Student: Which surface of the target does this nanobody cover?

Tutor: The target is a DUF1257 domain-containing protein from Microcystis aeruginosa, and the binder covers a largely helical surface plus a neighbouring strand and loop. All structures and outcomes here are computed predictions, with no laboratory measurement behind them.

Student: Here is the target: MQNKRGGGGHFSVLRTKITDPEILVKSLQDLGIIVKREANVRGSNGQRVRVDIVAVLEGDYDLGWIRNTDGSFDLIVDILGVAKKHSQTELINSINAKYAVNKTLKEIKERGLN

And the starting binder: QVQLVESGGGLVQAGASLRLSCAASGSISSSTIQLMGWYRQAPGKQRELVAAILSTDDSTNYADSVKGRFTISRDRAKNMVYLQMNSLKPEDTAVYYCNFIEFTTTKVIDSWGQGTQVTVSS

Backbone model:
């Protein structure tokens, strides 16, 4: 729950299969996205949440990732804001796809060094 | 993937009410987060958000132009999403589309209906 004093929008927490923050950062950078670490994700009504990794986007909404106790990352996003900026669905899919490719390439390289 | 069918559109006079329905069918995971919504597109304009509802807590988002006049709701058991449109104005004339966004751990699945025409005469 991310409601602030005075009410308003809130962030949704979406579980992901992302486990490697360096691969996530590389993937965001490959897509031309500005990355901040240990920073606030912007949401509606000036709401902010501290997260481990921020994708800084144009406009009023960012994407954020925070590590769970099991080592996976949750995606932090003002999901009702996605309704207003529908292109974010394609962006989230592009980030997940780039991550999967980069993780596979790293695994192949590591096996090839054996 | 979800298939979506809208109904309830028509021609009405200004000040009237209409209720749009969206029937969702196909594979929907009970454990995923869904964002359901209504969008509209008037001739020569881009598709715009009208109203959205989040599956987890039924929180909503409305376009400023419809706030106080339109209400989004849903029936989870029947996989239905509704848009109650009151105090209709000519500027509400558009094709109305139902949208379903499903967030999985690996991808976002985005499904659209074919649309239903709403025409509001002065």

Numbering runs sequentially along each chain, with no antibody scheme. Each step modifies the incumbent, the best design so far. Is L54F/T105R a tighter or a looser binder than the start?

Tutor: Much looser, by prediction. In CDR2, F54 still meets target I79. In CDR3, T105 lies along target R15, T16 and K17, with a backbone-to-backbone hydrogen bond to K17; arginine loses that bond and only grazes R15 and T16. The binder shifts, shedding contacts with target L14 and A83. Either larger side chain could be responsible.

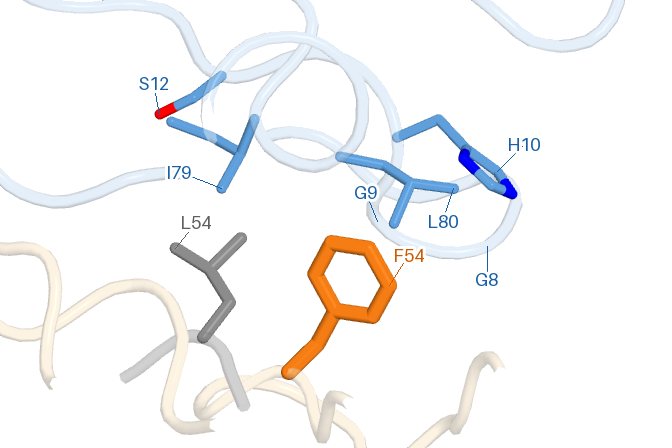
L54F near target H10, I79 and L80, with the old side chain gray, the new one orange and target residues blue. Throughout, dashed lines are the polar contacts of just the one model drawn; only those that persist from model to model count as bonds in the text.

Student: How does I33V/L54V affect the bound state?

Tutor: It is predicted to stabilise it, and this becomes the incumbent. V33 in CDR1 keeps its contact with target L14, while V54 rests on target L80 as well as I79. Binder N61 loses a hydrogen bond to the L80 backbone. Compact valine may fit this nonpolar patch better, though the two substitutions are not separated.

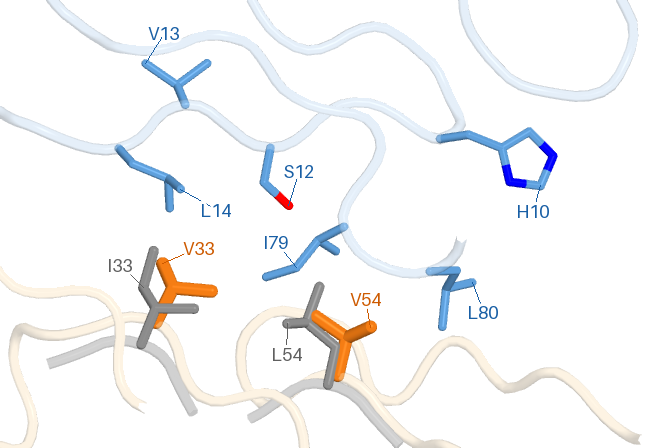
I33V/L54V beside target L14, I79 and L80.

Student: Does V33I/S59L strengthen binding?

Tutor: No, predicted binding stays about the same, so the incumbent stands. Isoleucine touches target L14 just as valine does. In CDR2, S59 only brushes target L80, whereas leucine settles against both L80 and H10, yet the added contact brings the pair no net gain.

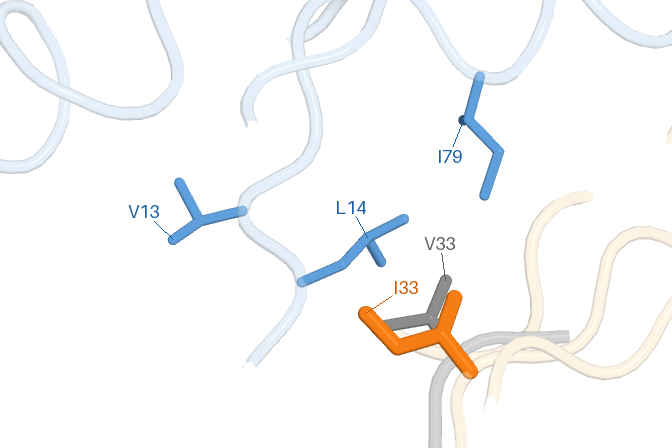
V33I with target V13, L14 and I79.

Student: Is L35F/N61G/D110G tighter or looser than the incumbent?

Tutor: Far looser in the model, and it is dropped. L35 in CDR1 normally nestles against target I79, V82 and A83, N61 touches target L80, and D110 in CDR3 hydrogen-bonds to target H86. The variant docks differently, with F35 on target L31, S94, A97 and K98 and both glycines hardly engaged. The ring may be too bulky for the original site, but two interacting side chains vanish at the same time.

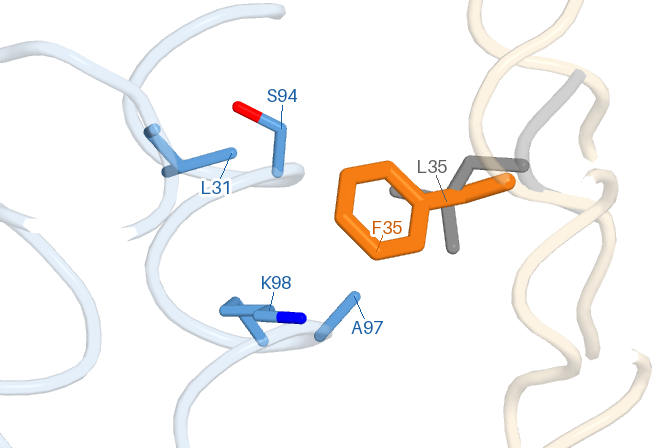
L35F near target L31, S94, A97 and K98, with the old binder laid onto the new pose.

Student: What does V33I/L35I/I109V do to the bound state?

Tutor: It is computed to be destabilised, so nothing is kept. Binder position 33 still meets target L14, and 109 has no lasting contact either way. I35 holds target I79 but loses V82 and A83, suggesting that branching near the backbone fits less well here. Binder F103 picks up target V82, while V108 stops resting on target N93.

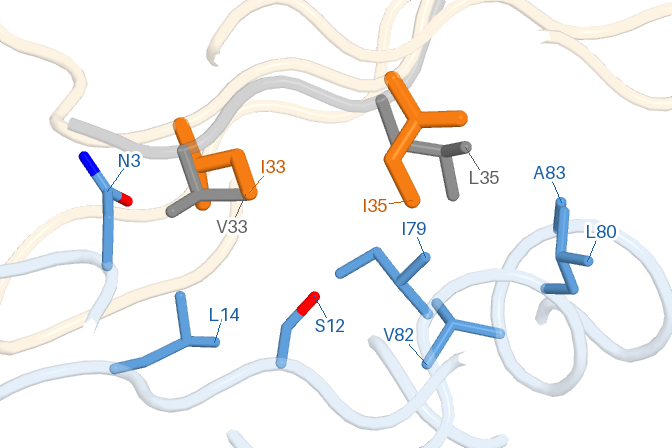
L35I/V33I with target L14, I79, V82 and A83.

Student: Does I101L/F103H/T105S make binding stronger?

Tutor: No, it is predicted to be much weaker, and the incumbent stays. These CDR3 positions span the site: I101 on target H86 and T89, F103 on target L14 and I79, and T105 along target R15 to K17. The variant cannot be placed reliably, so its contacts are unknown. Putting polar histidine between two nonpolar residues is one plausible cost.

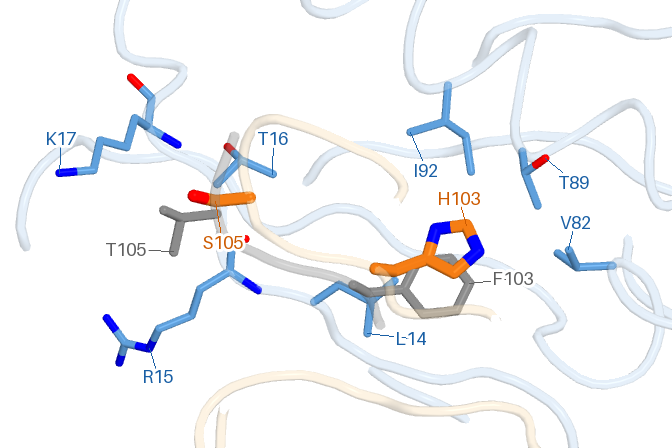
F103H/T105S near target L14, R15, T16 and K17, with the variant laid onto the earlier design's pose.

Student: Tighter or looser with L35V/T60A?

Tutor: Looser, the prediction says, so both are discarded. V35 reaches only target I79, giving up V82 and A83, and A60 in CDR2 loses threonine's faint touch on target L80. Binder V108 again loses its packing against target N93. Valine is probably too short to fill leucine's place.

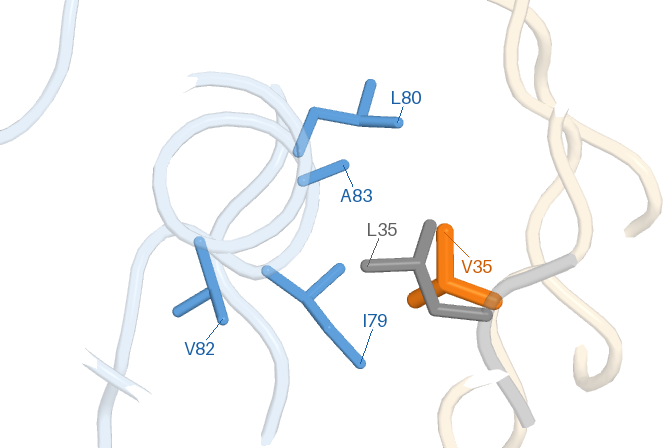
L35V beside target I79, L80, V82 and A83.

Student: How would you characterise the impact of T60E/T105M/D110T?

Tutor: The modelled complex is strongly destabilised, and the incumbent remains. E60 merely skims target R5, G6 and L80, and M105 preserves threonine's contacts, backbone bond included. However, T110 no longer hydrogen-bonds to target H86, and binder N99 loses its own bond to that histidine. Those losses seem the likeliest cause.

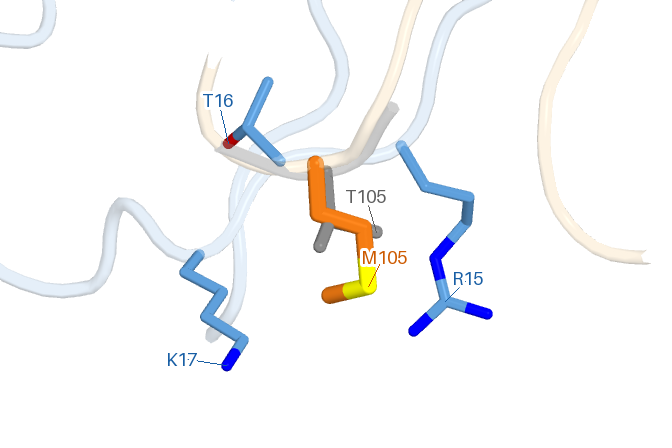
T105M alongside target R15, T16 and K17.

Student: Does Q34N/L35V/D110N strengthen binding?

Tutor: No, binding is expected to weaken, so the variant is set aside. Binder position 34 has no steady contact before or after. V35 again lets go of target V82 and A83, although binder F103 and I101 now touch them. N110 bonds to target T89 in place of H86, so a neutral amide may be a poorer partner for histidine than aspartate is.

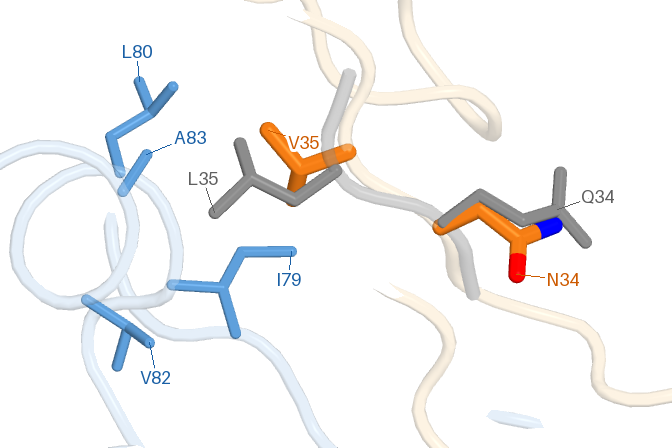
L35V/Q34N with target I79, L80, V82 and A83.

Student: Does L35I/D57E/T104N bind more tightly or more loosely?

Tutor: More loosely in the prediction, leaving the incumbent in place. Binder position 57 stays out of the interface, and 104 still just grazes target R15. I35 loses target V82 and A83, and new contacts from binder V33 to I79 and F103 to V82 apparently fail to compensate.

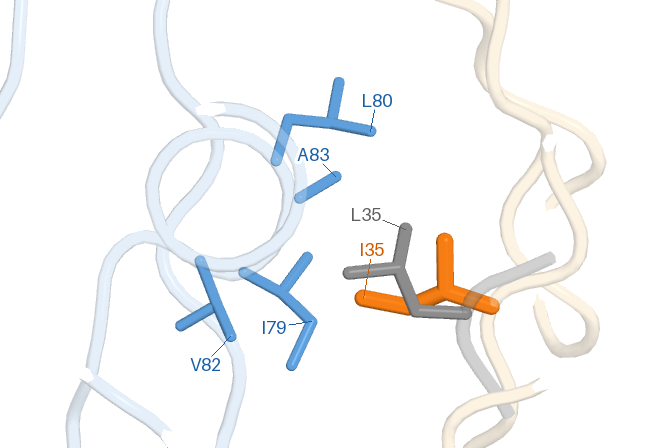
L35I next to target I79, L80, V82 and A83.

Student: What is the effect of V54M/N61F on the bound state?

Tutor: Its computed stability is essentially unaltered, and neither substitution is kept. M54 retains target I79 but loses L80, while the F61 ring covers target H10 as well as L80. That gain may be offset elsewhere: binder L35 leaves target V82, L49 leaves K84, and N99 loses its bond to H86.

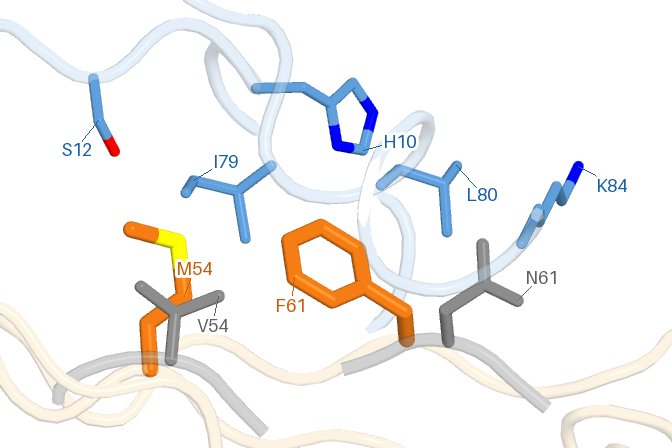
N61F/V54M among target H10, I79, L80 and K84.

Student: Does K107R strengthen binding?

Tutor: No, predicted affinity is about the same, so lysine stays. Both positively charged side chains sit at the fringe of target N93 and N96, giving this CDR3 swap little to act on.

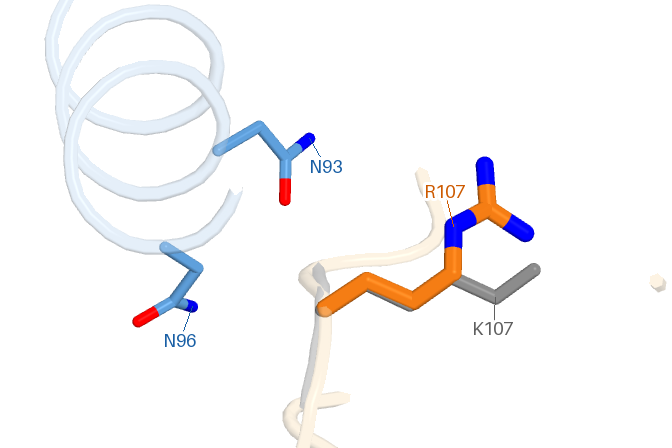
K107R near target N93 and N96.

Student: Relative to the incumbent, is V108Q/D110S tighter or looser?

Tutor: Much looser, as modelled, and it is rejected. Binder V108 lies against target T89, I92 and N93, with its backbone bonded to N93. The variant takes another pose, where Q108 hydrogen-bonds to target T104 and S110 has no steady partner. Losing a nonpolar contact on the helix together with the H86 bond may undo the original fit.

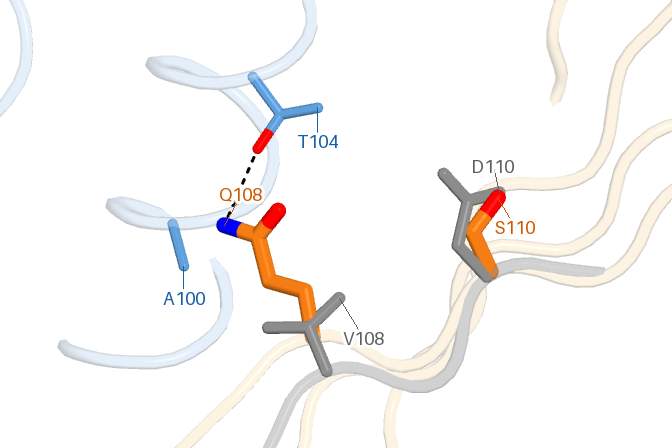
V108Q/D110S with target A100 and T104, the old binder laid onto the new pose.

Student: How does the bound state respond to T105W/T106Y/D110S?

Tutor: It is predicted to be greatly destabilised, so the incumbent holds. W105 touches only target K17, losing R15, T16 and the backbone bond. Y106 keeps its backbone bond to target N96 but comes off K17, and S110 scarcely reaches target H86. Two large rings may keep CDR3 from lying flat, though their effect cannot be separated from the serine's.

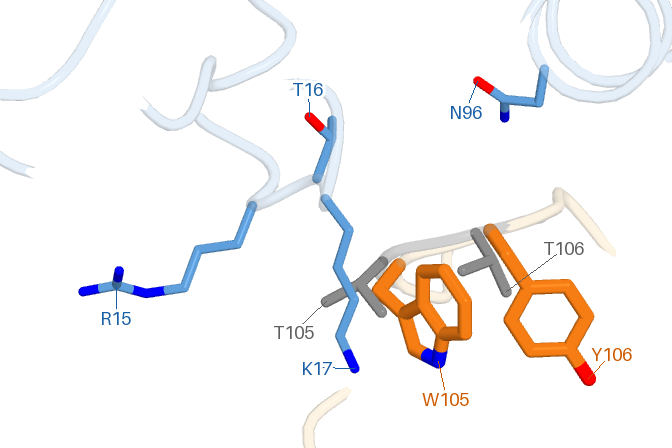
T105W/T106Y by target R15, T16, K17 and N96.

Student: Does N61D strengthen binding?

Tutor: Yes, predicted binding is stronger, and this is the new incumbent. Aspartate keeps asparagine's size and its contact with target L80, and adds a salt bridge to target K84. This CDR2 substitution stands alone, so it earns the credit, most likely through that charge pair.

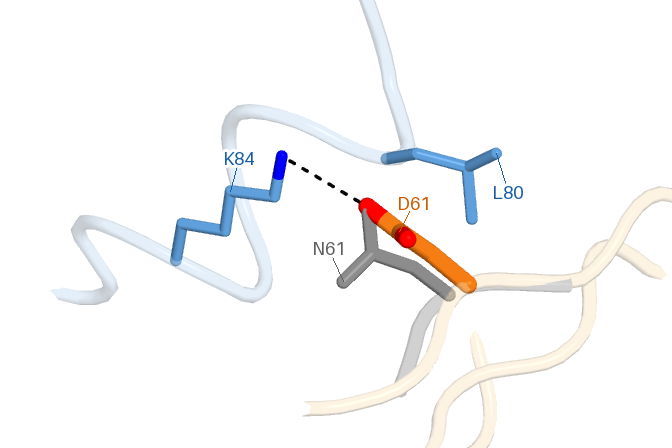
N61D beside target L80 and K84.

Student: Is I101L/K107G a tighter or a looser binder?

Tutor: Neither; computed affinity roughly matches the incumbent's, and the pair is not adopted. L101 rests on target H86 and T89 as isoleucine does, and G107 remains marginal to target N93 and N96. The lysine side chain appears to contribute little.

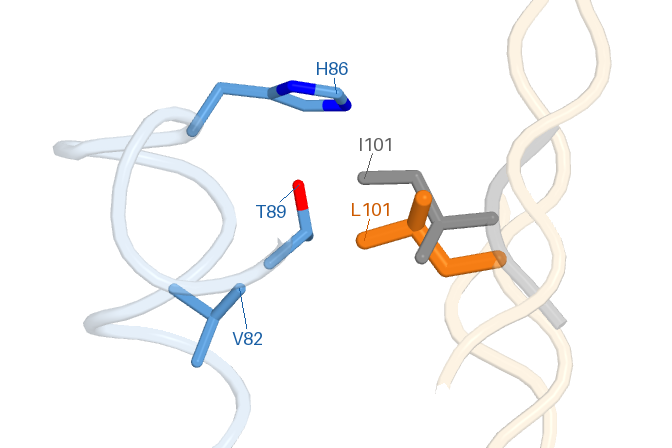
I101L with target V82, H86 and T89.

Student: What impact does A52R/D110S have on the complex?

Tutor: A large predicted destabilisation, so it is dropped. In the incumbent, A52 of CDR2 lightly touches target L80 and A83, and D110 bonds to target H86. No dependable pose emerges for the variant. Arginine may lack room, and serine may fail to hold the histidine, but there are no contacts to confirm either idea.

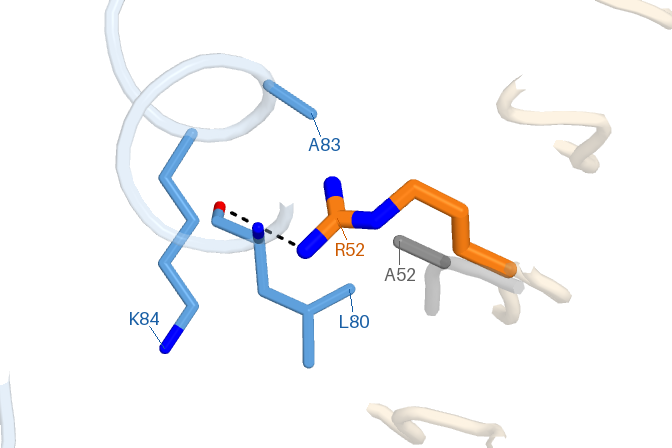
A52R near target L80, A83 and K84.

Student: Does T32N/I101L/I109L strengthen binding?

Tutor: Yes, it is predicted to, and it becomes the incumbent. The contacts do not explain why. Binder positions 32 and 109 have no steady hold on the target before or after, and L101 meets the same target H86 and T89 as isoleucine. No single substitution can claim the gain.

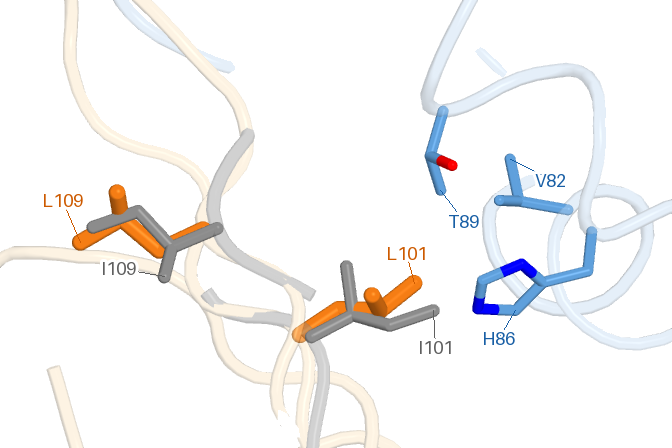
I101L/I109L with target V82, H86 and T89.

Student: Which design comes out best overall?

Tutor: The one carrying T32N/I33V/L54V/N61D/I101L/I109L. It is predicted to bind far better than the start, with a confidently modelled interface.

Its sequence is: QVQLVESGGGLVQAGASLRLSCAASGSISSSNVQLMGWYRQAPGKQRELVAAIVSTDDSTDYADSVKGRFTISRDRAKNMVYLQMNSLKPEDTAVYYCNFLEFTTTKVLDSWGQGTQVTVSS

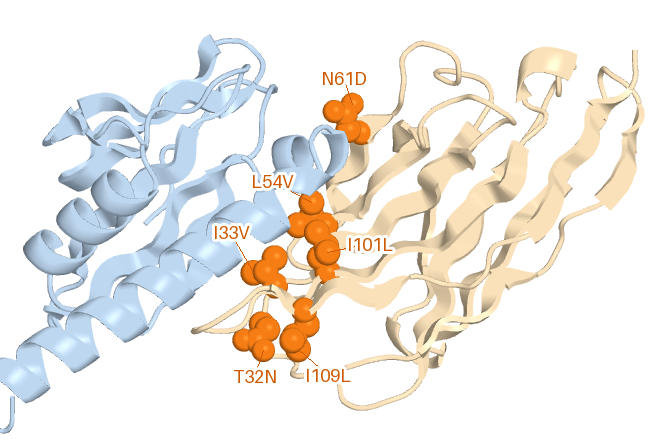
The whole final complex, with the target pale blue, the binder pale orange and side chains that differ from the start as orange spheres.

Student: So what does this target want from a binder?

Tutor: The predictions favour closely fitting nonpolar side chains over target L14, I79, L80, V82 and A83: valine at binder positions 33 and 54, phenylalanine at 103, and leucine at 35. Every variant replacing that leucine fares worse, though always alongside other substitutions. Framework residues Y39 and L49 also engage target A83, and aspartate at binder 61 is favoured opposite target K84.

Around target H86, they favour hydrogen bonds from binder N99 and D110, with L101 and W112 packed alongside. Binder T105, T106 and V108 make backbone bonds to target K17, N96 and N93 respectively.

They argue against replacing D110, and against arginine at binder 52 or 105, large rings at 105 and 106, or glutamine at 108, although each of those warnings comes from combined substitutions.